The surface this nanobody covers, on a bacterial putative pre-16S rRNA nuclease, is mostly one helix, with charged and polar side chains along its length and hydrophobic ones near its end. Neighbouring strands and a loop form the rim.

The target sequence is: MRILGLDLGTKTLGIAISDEREIIATGLENFEFKPFDFKAAYQRVQEIVELYKVQEIVIGLPYHLHGEQSKGVEMVLRFKAQLEEELKLPVVTFDERWTTKIATSYLLEADVSRKKRKKVIDKLAAVVILQDYLDRKGRKKDG

The starting nanobody is: DVQLVESGGGLVQPGGSLRLSCAASESIASIDRMAWYRQGPGEQRELVAVITDDGPASYADSVKGRFTISRDNAKNMVYLLMSNLRPEDTAVYYCNRFNKEPWGQGTQVTVSS

Numbering runs sequentially along each chain, with no antibody scheme. On the target, the helix presents Q43, R44, Q46, E47, I48, E50, L51 and Y52, the strands add R2, L28 and F31, and the loop adds K53. Every structure and binding effect here is computed by a model, not measured. Each round swaps residues in the binder and is compared with the incumbent, the best design so far.

## Round 1

S30G and M34L fall in CDR1, and D54G in CDR2. The starting design has no reliable placement on the target, so the old residues have no assignable partners.

This variant is predicted to gain affinity and becomes the incumbent. None of the new residues touches the target consistently, so the contacts leave the gain unexplained. Altered loop conformation is one possibility.

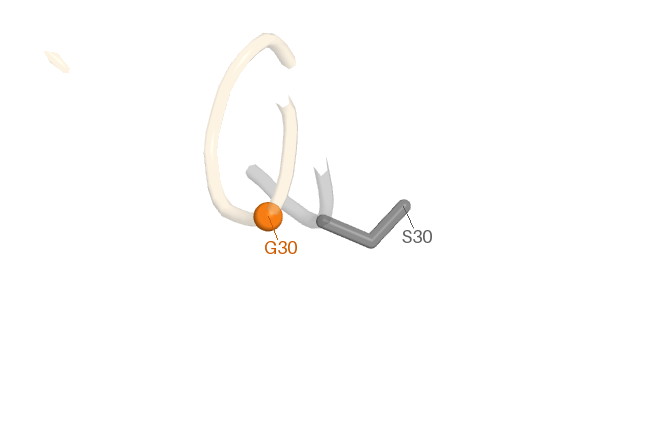
S30G, with no target residue near enough to draw; close-ups show old side chains in gray, new ones in orange and target residues in blue. Each close-up shows one of several predicted models, with close polar atoms joined by dashes; the text goes by what most predictions agree on, which may be fewer bonds.

## Round 2

Next come R33G, Y59H and F98N. The binder's R33 lies against Q43 and E47, hydrogen-bonds to Q46 and forms a salt bridge with E47. Y59 grazes L51 and Y52, while F98, in CDR3, covers Q46, E47 and E50.

For this trio, predicted binding worsens, and the model cannot place the binder reliably. Shrinking two large side chains probably leaves the middle of the helix uncovered.

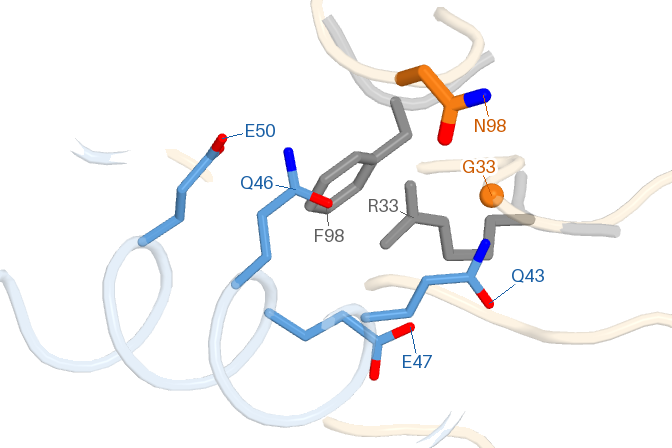
R33G and F98N, overlaid on the incumbent's pose, beside target Q43, Q46, E47 and E50.

## Round 3

R33W and F98M revisit those two helix contacts, and S58A removes a CDR2 hydroxyl that hydrogen-bonds to target R44.

Given these swaps, the model expects greatly diminished binding, with no dependable pose. Tryptophan and methionine keep some bulk, but neither can pair with the charge on E47, which may matter more than size.

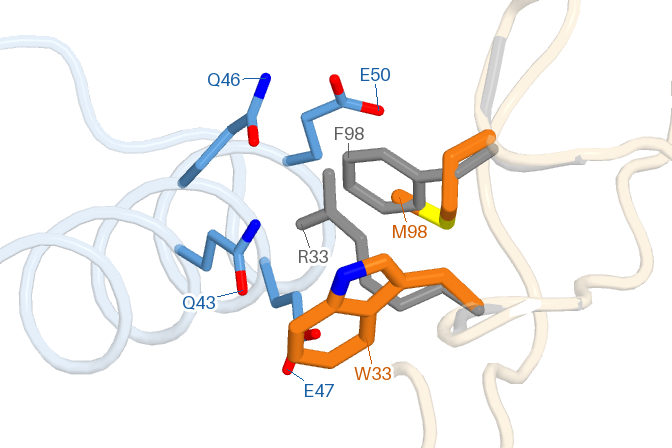
R33W and F98M, overlaid on the incumbent's pose, with target Q43, Q46, E47 and E50.

## Round 4

The swaps are V50A, S58T and N99F. Binder V50 rests on E47, S58 has its bond to R44, and N99 just reaches target E50.

The variant is predicted to lose much of its affinity, and its placement is uncertain. Alanine may leave a gap over E47, and phenylalanine offers the E50 carboxylate no good partner.

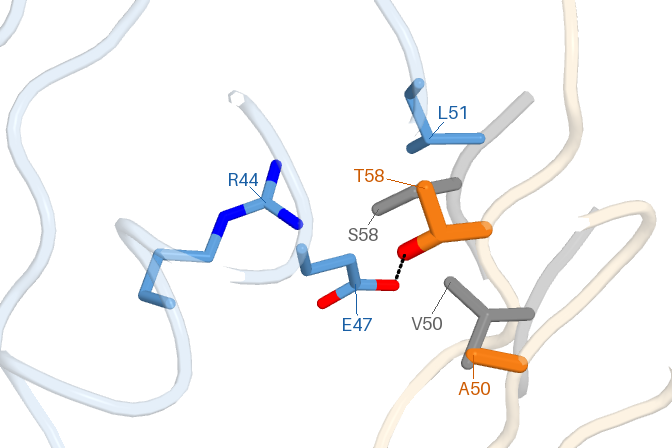
V50A and S58T near target R44, E47 and L51.

## Round 5

G55V adds a side chain where the binder makes no lasting contact. S58A again removes the hydroxyl bound to R44, and N99K replaces the asparagine at the edge of E50.

Here predicted binding improves greatly, and all three swaps are carried forward. V55 sits against target F31, and K99 lies along E50 and forms a salt bridge with it, while F98 loses its contact there. A58 only brushes R44 and L51, but the binder's P56 backbone now hydrogen-bonds to R44. A new hydrophobic contact and a new charge pair plausibly both help, though neither is isolated.

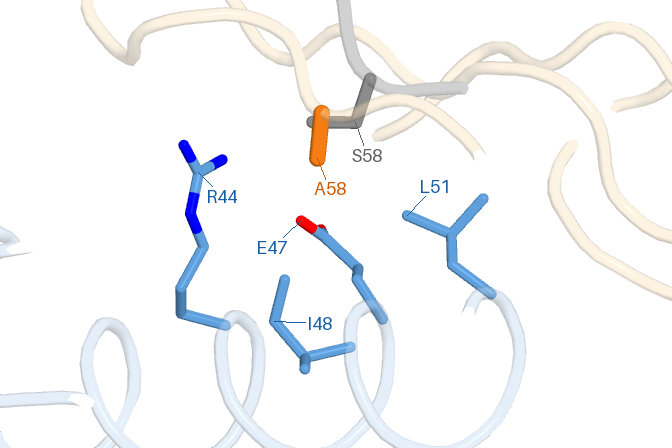
S58A among target R44, E47, I48 and L51.

## Round 6

D32T replaces a CDR1 aspartate that hydrogen-bonds to Q43. A57D and A58M enlarge two alanines that skim R44, the second also skimming L51.

The model expects sharply diminished binding and finds no convincing pose. An aspartate near R44 looks attractive, but this part of CDR2 may be too close to the helix for larger residues. Losing the Q43 bond could also contribute.

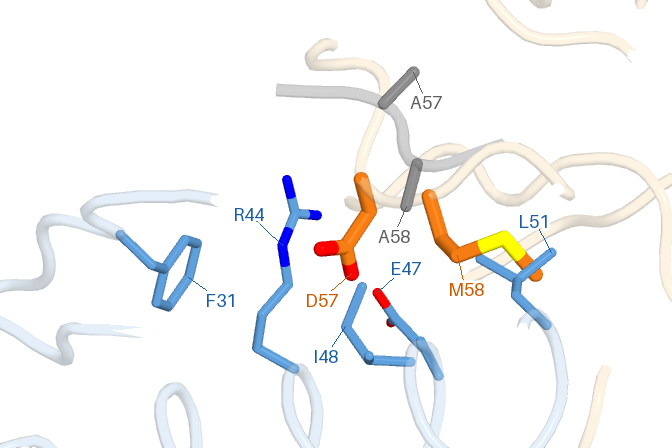
A57D and A58M, overlaid on the incumbent's pose, with target F31, R44, E47, I48 and L51.

## Round 7

T52N, V55W and A58Y all lie in CDR2. Binder T52 lightly touches E47, V55 meets F31, and A58 sits just off R44 and L51.

This variant suffers a large predicted loss of affinity and cannot be placed with confidence. Two big rings replacing small side chains probably crowd the loop away from the target.

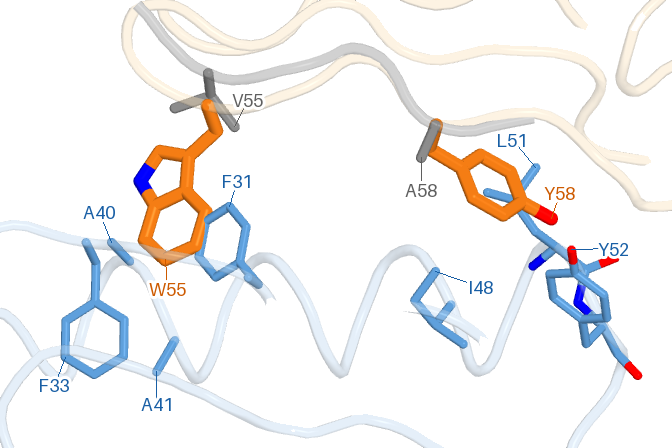
V55W and A58Y, overlaid on the incumbent's pose, near target F31, F33, I48, L51 and Y52.

## Round 8

V55G and A58S restore the original residues at the F31 contact and beside R44. P56T replaces the proline whose backbone binds R44.

In this case predicted binding worsens greatly, although a pose survives. S58 regains its bond to R44 and F98 reaches Q43, but positions 55 and 56 disengage and R33 loses its bond to Q46. With K99 still present, the result suggests that the lysine needs support from CDR2.

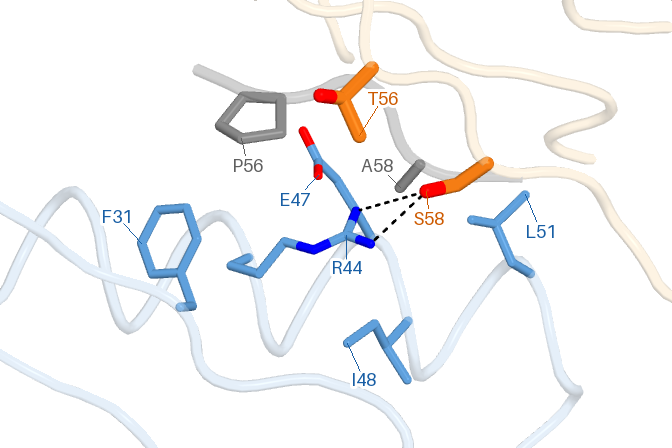
P56T and A58S with target F31, R44, E47, I48 and L51.

## Round 9

R33M replaces the arginine spanning Q43, Q46 and E47. Y59F removes the hydroxyl from the tyrosine bordering L51 and Y52.

Given this pair, the model expects much weaker binding, and no clear pose emerges. Methionine is long and flexible like arginine, but lacks its charge and hydrogen-bond donors. That seems the likelier cause, since Y59 makes so little contact.

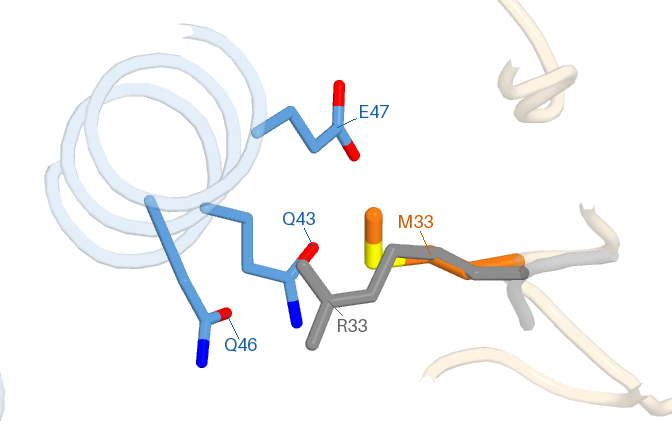
R33M, overlaid on the incumbent's pose, facing target Q43, Q46 and E47.

## Round 10

R33L puts leucine at the arginine's site over Q43, Q46 and E47, and P56D changes the residue whose backbone binds R44.

The variant is predicted to lose affinity heavily, with its position unresolved. Leucine cannot form the E47 salt bridge. Aspartate might pair with R44, but it lacks the proline ring that may hold the backbone in place.

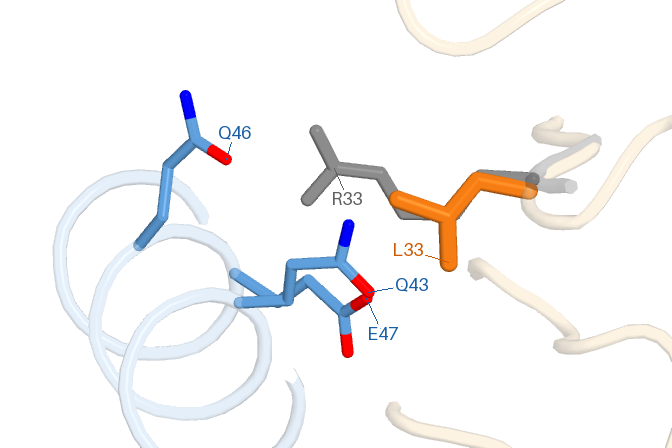
R33L, overlaid on the incumbent's pose, facing target Q43, Q46 and E47.

## Round 11

P56R alters the same backbone contact with R44, while K99N returns the lysine paired with E50 to asparagine.

For these two, predicted binding worsens markedly and the pose becomes unreliable. Both look electrostatically unfavorable: one brings a positive charge toward R44, and the other takes one away from E50.

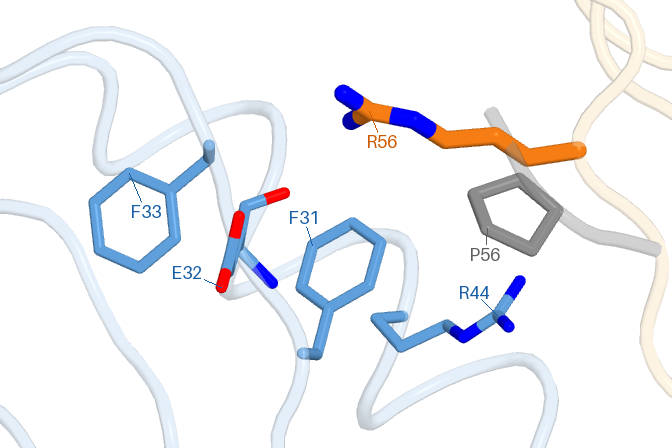
P56R, overlaid on the incumbent's pose, near target F31, E32, F33 and R44.

## Round 12

F98Y adds a hydroxyl to the ring lying over Q46 and E47. K100A trims a CDR3 lysine with no regular partner on the target.

Given these swaps, the model expects improved binding, and this becomes the incumbent. Y98 keeps both ring contacts and adds hydrogen bonds to E50 and the Q46 backbone, while K99 now also leans on Q46. A100 makes no lasting contact, so tyrosine is the likelier source of the gain, though it is not tested alone.

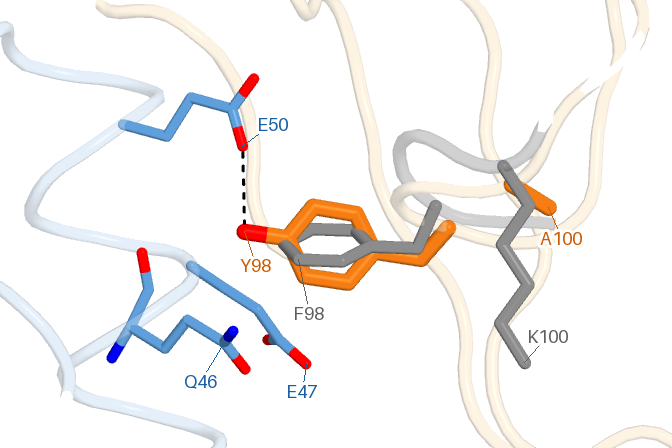
F98Y and K100A with target Q46, E47 and E50.

## Round 13

V55H changes the F31 contact, and A58V enlarges an alanine now brushing R44, E47, I48 and L51. Y98W replaces the ring that covers Q46 and E47 and bonds to Q46 and E50.

The variant shows a steep predicted loss of affinity, yet still docks. H55 touches F31 and F33, V58 presses on E47 and L51, and W98 still covers Q46 and E47. However, both tyrosine hydrogen bonds disappear, as do an R33 bond to the Q43 backbone and the K99 contact with Q46. Extra packing apparently cannot repay those losses.

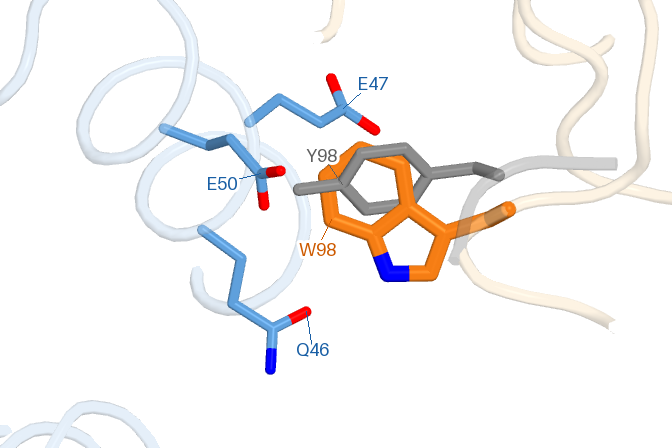
Y98W against target Q46, E47 and E50.

## Round 14

A57D and Y59P alter light contacts, with R44 and with L51 and Y52 respectively. K99Y replaces the lysine that touches Q46 and pairs with E50.

Here predicted binding worsens severely, leaving no trustworthy pose. Tyrosine cannot supply the salt bridge, and proline may distort the strand leaving CDR2.

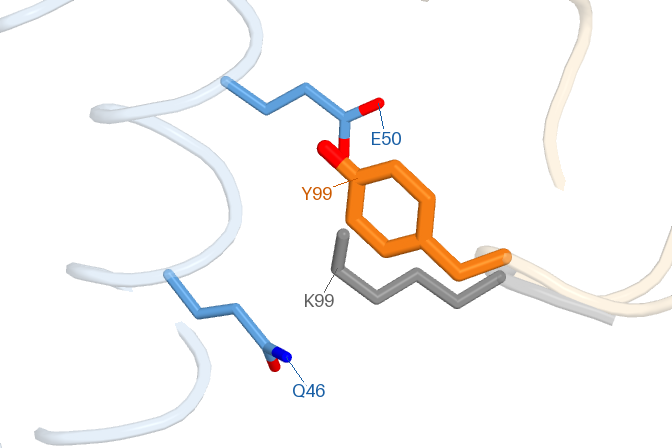
K99Y, overlaid on the incumbent's pose, beside target Q46 and E50.

## Round 15

D32R reverses a charge that now only grazes Q43. R33Q replaces the arginine bonded to Q43, Q46 and E47, and P56T the proline bonded to R44.

The model expects far weaker binding and settles on no pose. Glutamine can hydrogen-bond but is shorter and neutral, and an arginine one position earlier does not appear to compensate. The proline swap may share the blame.

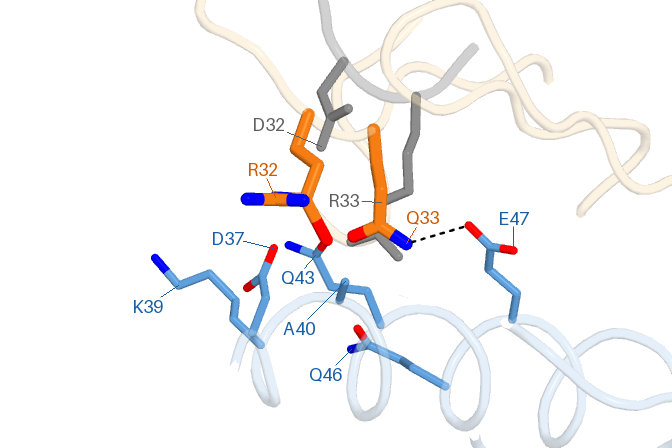
D32R and R33Q near target D37, K39, Q43, Q46 and E47.

## Round 16

P56S changes the R44 backbone contact, Y59I the light touch on L51 and Y52, and Y98N the ring engaging Q46, E47 and E50.

This variant is predicted to lose a great deal of affinity, and its placement is doubtful. Asparagine is probably too short to cover the helix and reach E50, and serine may loosen CDR2.

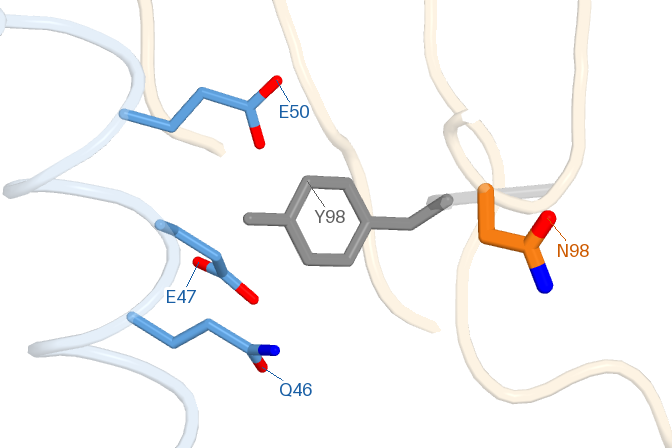
Y98N, overlaid on the incumbent's pose, with target Q46, E47 and E50.

## What the target wants

The best design comes from round 12 and carries S30G, M34L, D54G, G55V, S58A, F98Y, N99K and K100A. It has a confidently modelled interface and far better predicted binding than the start.

Its sequence is: DVQLVESGGGLVQPGGSLRLSCAASESIAGIDRLAWYRQGPGEQRELVAVITDGVPAAYADSVKGRFTISRDNAKNMVYLLMSNLRPEDTAVYYCNRYKAEPWGQGTQVTVSS

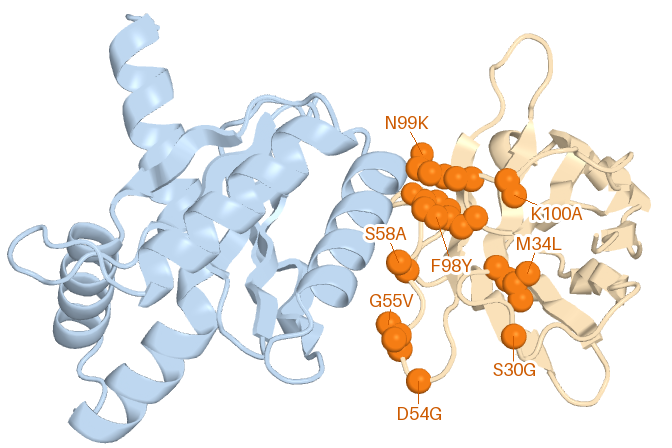
The final complex, with the target pale blue, the binder pale orange and side chains that differ from the start as orange spheres.

The predictions favor positive charges facing the helix's two glutamates, with binder R33 on E47 and K99 on E50. They also favor tyrosine at 98, which both covers the helix and hydrogen-bonds to it. In CDR2 they favor compact residues: V50 over E47, V55 against F31, P56 presenting its backbone to R44, and alanines at 57 and 58.

Framework residues, never varied here, complete the interface. Binder E46 pairs with target K53, L47 rests on E50 and L51, and D61 pairs with R2 while touching Y52.

The predictions argue against neutral residues at 33 or 99, losing the proline at 56, and adding bulk at 57 or 58. Because swaps always came in groups, each of these preferences remains an inference.